Fitting a minibinder to TssJ

TssJ, a type VI secretion lipoprotein from Kosakonia, poses a mixed chemical problem: an exposed strand edge offers backbone hydrogen bonds, while greasy and charged side chains crowd around it. A 94-residue minibinder must accommodate them all.

Target sequence: MLSRNNVIFIIMLFCSGCSISDESEKEKAENNIAWNFSPSSIVFDIRSDEQLNNEKGQPHTLVLVIVQMKDIIPYYQYISSRDNLDSIISSGNNDTIFNQVKRYVIPPGIKSRLVMDRLPSTRYVAVVAGYLNFSPDKSQKVFNIPVEFSRAGLFWLHKFGRPLPLFVEINLGEHFISDAKILPAESFHRQAIQDNSGNSTQYSSDLIELVNQR

Starting binder: PQAFVRAKRDDDGEVILLRLVLIDDDGSETIYDYTVEEEGDRVIISHLDTDIDPDGKVVYSSLERIVYEVPPKQRKLVIDLVLNELDRRARNFL

Folding the sequences together gives this model.
């Protein structure tokens, strides 16, 4: 009688150890994720209010800055400076601490869809909306690149992570980002973008002359 | 560093392709290709970044595409805003 109950307790203890080992394997899998380049794997579905960026009863275009980054702490440190924030919104300054900084204009009262390639090492994507009365709590959002974790076959040997496409629905309100949420990946279809390689030979004679910058 | 811009225009004089080339002092290049397309009620902007090392090898390439769904009465205004932004990018490289 005593041995059967002791065997049950021993089995339960081993099961608890499996849970602890499972957490260690998840941490190991997170550290070993290959953050490779991934084409067309960042998608923003954008809706702008008809009164977008309103001041004194007049709607304005909104600058939307998309930042791809490896680390989130340098981003928060960067945007905590008003001068840095103004620079990234006004010029789309590509600081070397970011993988990419891109500036877009969003008109009032339309739908837009932005599709971007994910650059190597990108783990976070920030959206910075250049509202006239910018508020850090409401005018910027940060998203993690989603990761799918799975285990190999019947051996349970490996927990590994794979980066997934990021799909975000953003509602740009009158004065702030009114809603922003990650959508399931199956809600979007990746669309191939064909480049017309012949267009470069048809440039017009209005070419701006080369000027050295200092 | 050097920068230059090339533009292709349609028969109405509107920019439909813009190429920005940045050449760094070590001979590395960054090429930005922008295309503007209209398709029904859509205005489509494609942006291709290409990084080239000093030996002329493509190191990196990334593509971005934004589609504006434009109501008929707003189409001209939206196209003008988009083209003004492309012109601003070109001037900022100079």

Nothing here is measured; both structures and binding outcomes come from computation. The starting binder pairs its fifth strand with that edge and rests its helix nearby. Each mutant carries one swap in the current lead, the best design so far, and is compared with it.

Problem. Is serine in place of Glu64, on the binder's fifth strand, predicted to help or hurt?

Solution. It helps, and becomes the current lead. Glutamate hydrogen-bonds to the target's Gln100 and forms a salt bridge with Lys102. Serine keeps a contact with Met116 and, as the pose shifts, hydrogen-bonds to Tyr104. A small polar group may fit more comfortably here.

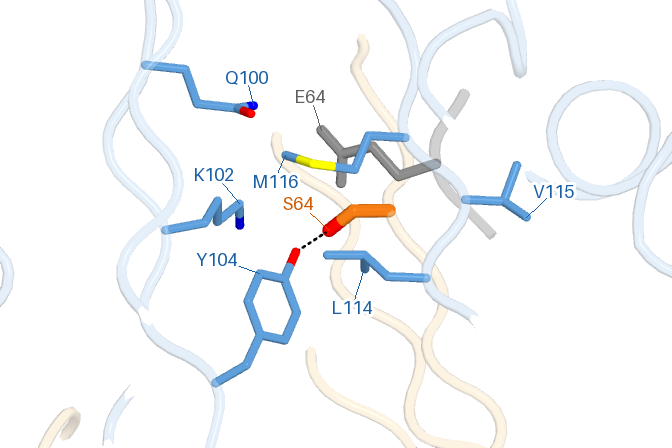
Serine (orange) in place of Glu64 (gray), with target residues Gln100, Lys102, Tyr104 and Met116 (blue). The close-ups each come from a single predicted structure, whose polar contacts are dashed; the text follows the consensus of the predictions, so the two can differ.

Problem. How would predicted binding shift with aspartate in place of Arg65, on the same strand?

Solution. It would weaken sharply. Arginine pairs its backbone with the target's Val115 and hydrogen-bonds to Asn196; the mutant has no reliable docked structure. Aspartate, short and poorly suited to strands, may upset the pairing.

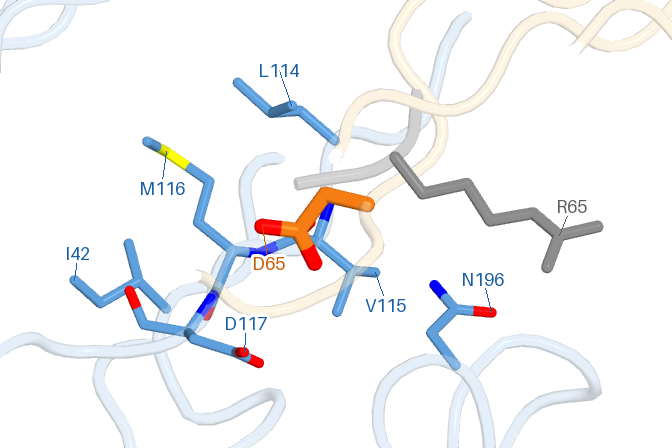
Aspartate in place of Arg65, overlaid on the lead's pose near target Val115 and Asn196.

Problem. Does glutamate in place of Val67, farther along that strand, push predicted affinity up or down?

Solution. Neither, it seems. Both residues pair with the target's Arg113 through the backbone, which needs no particular side chain.

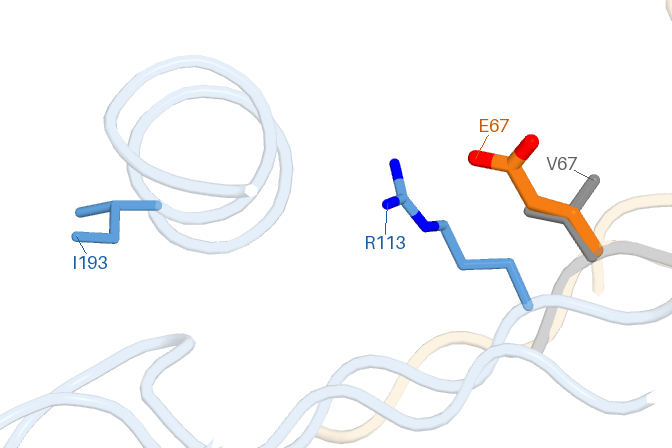
Glutamate in place of Val67, near target Arg113 and Ile193.

Problem. Is isoleucine in place of the fifth strand's Ser64 a predicted gain, loss or neutral swap?

Solution. A large loss. Isoleucine presses against the target's Lys102, Tyr104 and Met116, but the hydrogen bond to Tyr104 disappears and the pose shifts. Greasy bulk seems a poor substitute for the hydroxyl.

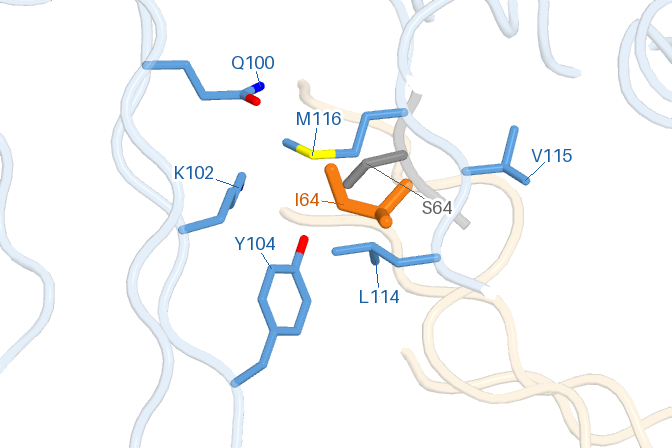
Isoleucine in place of Ser64, near target Lys102, Tyr104 and Met116.

Problem. Would lysine in place of Arg89, in the binder's helix, be preferred over the current lead?

Solution. No; predicted binding is similar. Arginine only grazes the target's Val101 and Arg103, and lysine makes no lasting contact, so little seems at stake.

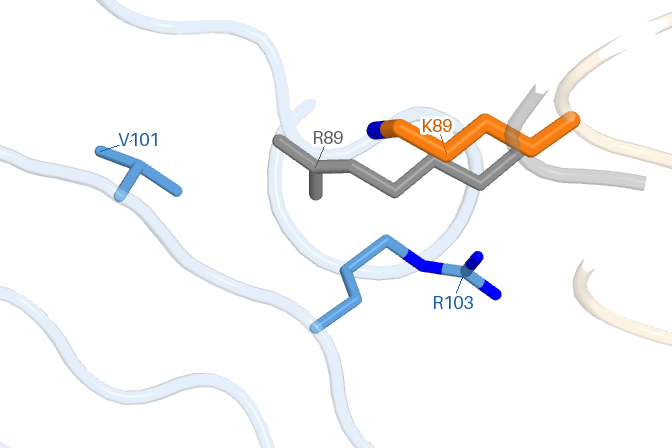
Lysine in place of Arg89, near target Val101 and Arg103.

Problem. Does aspartate in place of Tyr68, on the fifth strand, help or hurt?

Solution. It is predicted to hurt badly, leaving no convincing complex. Tyrosine hydrogen-bonds to the backbone of the target's Val105 and lies against Pro107, Ile110 and Ser112. A short carboxylate probably cannot match that reach or cover that largely nonpolar patch.

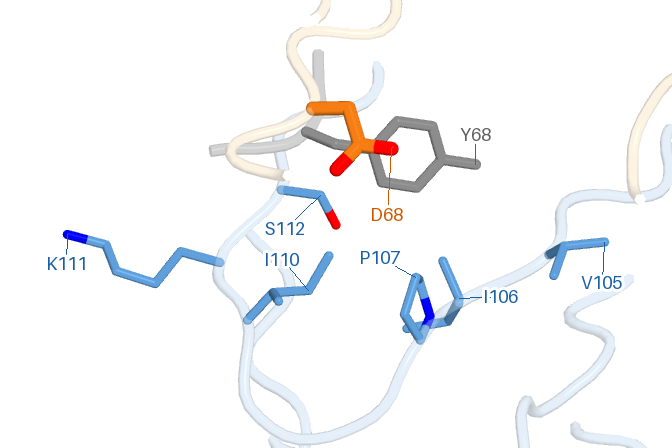
Aspartate in place of Tyr68, overlaid on the lead's pose near target Val105, Pro107 and Ile110.

Problem. How would binding shift with glutamate in place of Leu17, on the second strand?

Solution. Hardly at all, by prediction. Leucine touches the target's Leu207, whereas glutamate finds no regular partner and the pose adjusts. That greasy contact appears dispensable.

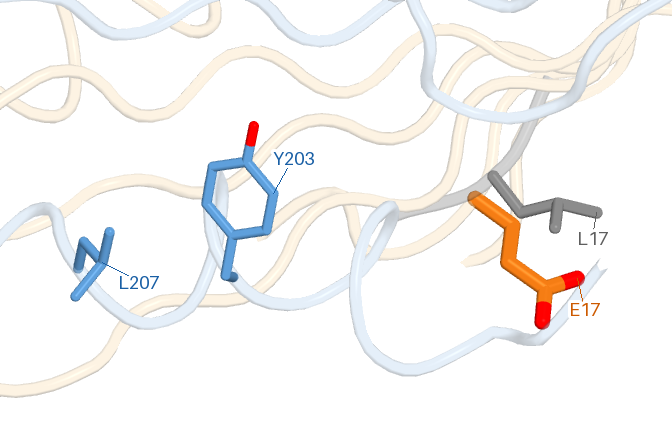
Glutamate in place of Leu17, near target Tyr203 and Leu207.

Problem. Does aspartate in place of His47, on the fourth strand, push predicted affinity up or down?

Solution. Up, and this mutant becomes the current lead. Histidine rests against the target's Tyr104; aspartate instead forms a salt bridge with Lys102. That charge pairing plausibly outweighs losses elsewhere, including the bridge from binder Glu85 to target Arg103.

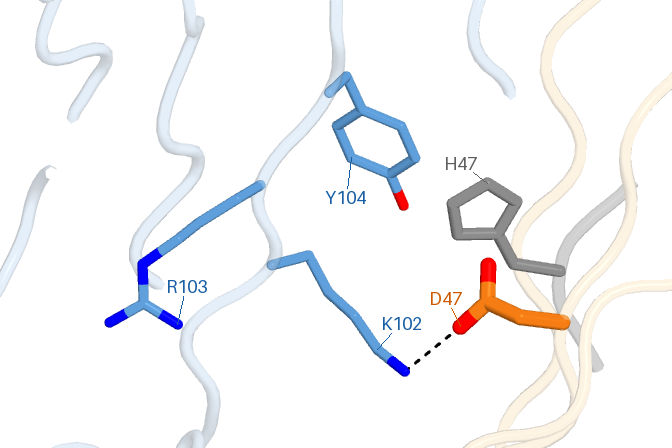
Aspartate in place of His47, near target Lys102 and Tyr104.

Problem. Label glutamate in place of Tyr32, on the third strand, a predicted gain, loss or neutral swap.

Solution. Neutral. Tyrosine skims the target's loop from Gly92 to Asn94, and glutamate skims only Gly92. The ring apparently contributes little.

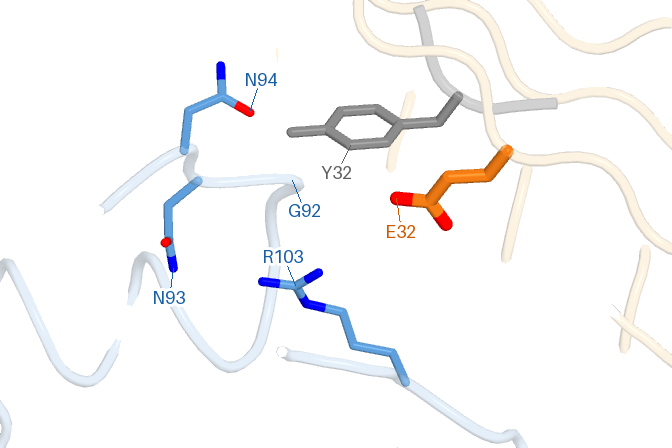
Glutamate in place of Tyr32, near target Gly92, Asn93 and Asn94.

Problem. Would asparagine in place of Asp33, also on the third strand, be preferred over the current lead?

Solution. No; neither is predicted to bind better. Aspartate brushes the target's Leu207, while asparagine settles against Val211, and binder Tyr60 leaves target Leu119. The charge seems unimportant here.

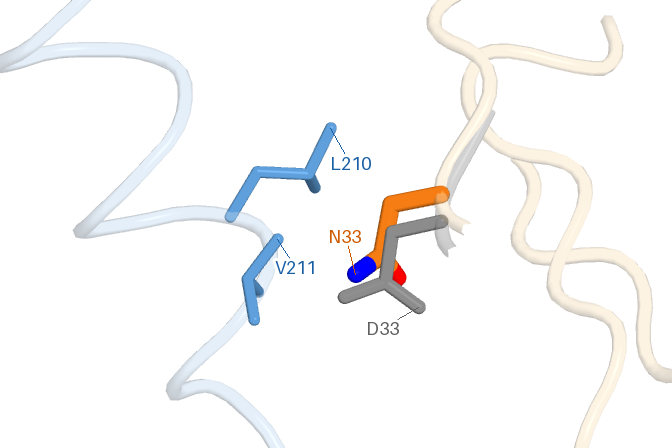
Asparagine in place of Asp33, near target Leu210 and Val211.

Problem. Is phenylalanine in place of the second strand's Leu17 expected to help or hurt?

Solution. Neither. Leucine now touches the target's Leu210, and the larger ring does likewise. Together with the glutamate mutant, this suggests a tolerant position.

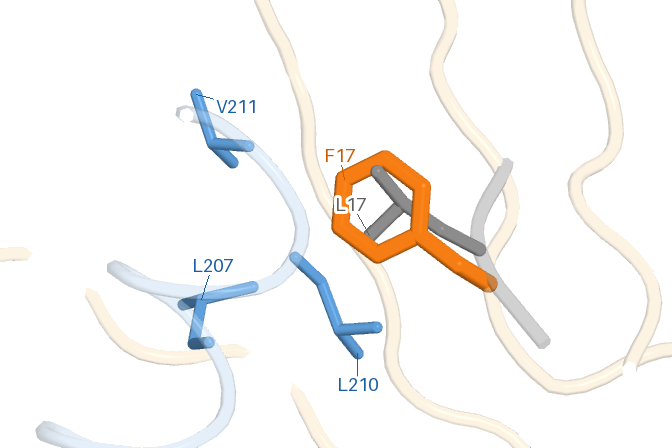
Phenylalanine in place of Leu17, near target Leu207, Leu210 and Val211.

Problem. How would predicted binding shift with aspartate in place of Arg42, on the fourth strand?

Solution. It would probably stay put. Neither residue keeps hold of the target, which may explain why reversing the charge goes unnoticed.

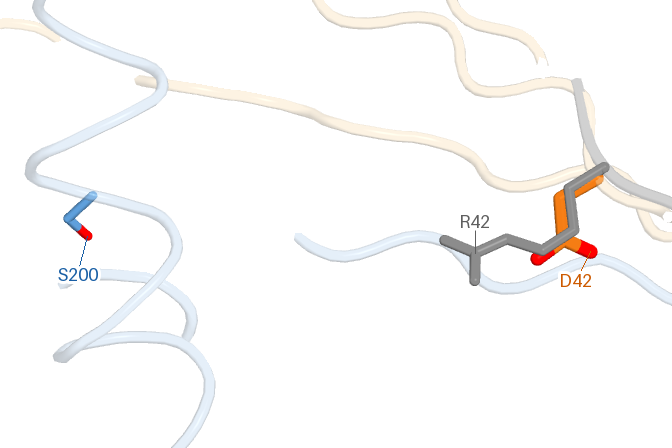
Aspartate in place of Arg42, with target Ser200.

Problem. Does threonine in place of Val70, in the loop after the fifth strand, push predicted affinity up or down?

Solution. Far down, with no dependable pose. Valine makes only glancing contact with the target's Ile110, too little to explain this. Trading a methyl for a hydroxyl might disturb the binder's own packing.

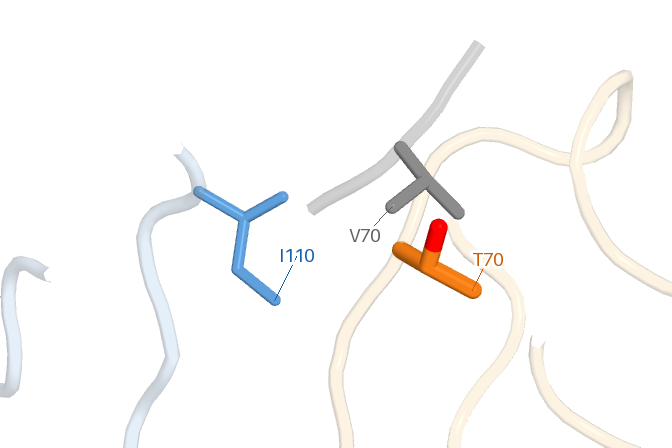
Threonine in place of Val70, overlaid on the lead's pose near target Ile110.

Problem. Is aspartate in place of Ser46, on the fourth strand, a predicted gain, loss or neutral swap?

Solution. Neutral. Serine's faint contact with the target's Leu207 vanishes. The pose shifts and binder Glu85 regains its bridge to target Arg103, but binder Arg88 nears that same positive charge, perhaps offsetting the benefit.

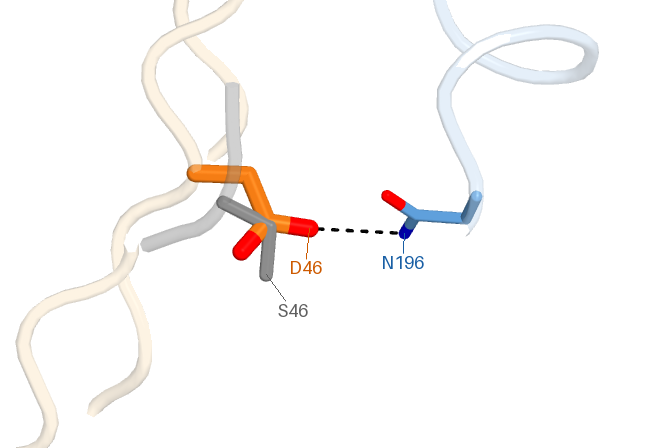
Aspartate in place of Ser46, with the old binder overlaid on the new pose near target Asn196.

Problem. Would phenylalanine in place of Ile52, on the fourth strand, be preferred over the current lead?

Solution. No; predicted binding is about equal. Neither side chain steadily engages the target, and new contacts elsewhere, including binder Ser46 with target Tyr203, bring no evident advantage.

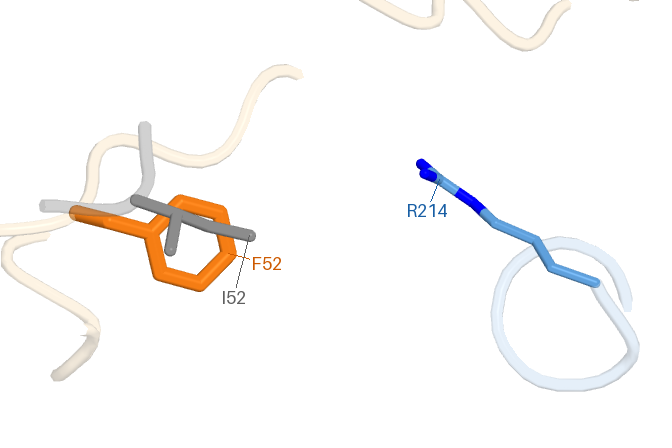
Phenylalanine in place of Ile52, with target Arg214.

The best design overall carries serine in place of Glu64 and aspartate in place of His47. It has a confidently modelled interface and is predicted to bind far better than the start.

Final binder: PQAFVRAKRDDDGEVILLRLVLIDDDGSETIYDYTVEEEGDRVIISDLDTDIDPDGKVVYSSLSRIVYEVPPKQRKLVIDLVLNELDRRARNFL

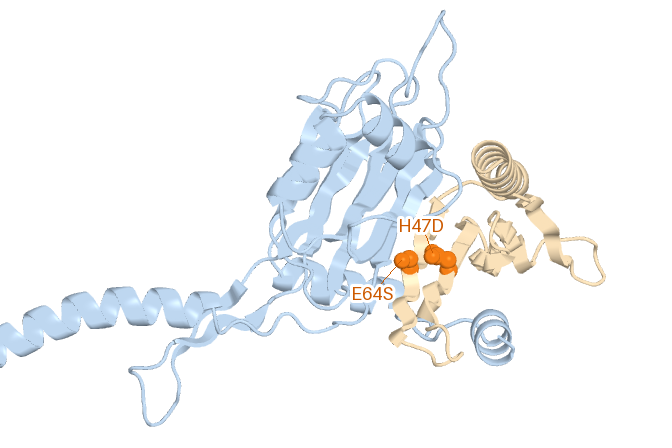
The final complex, with the target pale blue, the binder pale orange and the changed side chains as orange spheres.

The predictions favor a binder strand whose residues 63, 65, 67 and 69 pair with the backbone of the target's Asp117, Val115, Arg113 and Lys111. Along it, they favor small, polar Ser64 bonding to target Tyr104, and aromatic Tyr68 covering target Pro107 and Ile110 while bonding to Val105. Binder Ile66 supplies further greasy contact, though it is never varied. On the fourth strand, acidic Asp47 joins Asp49 in pairing with target Lys102.

The predictions also favor keeping binder Arg65 and Val70, and avoiding isoleucine at 64, aspartate at 65 or 68, and threonine at 70. Binder positions 17, 32, 33, 42, 46, 52, 67 and 89 accept the swaps tried with little predicted effect.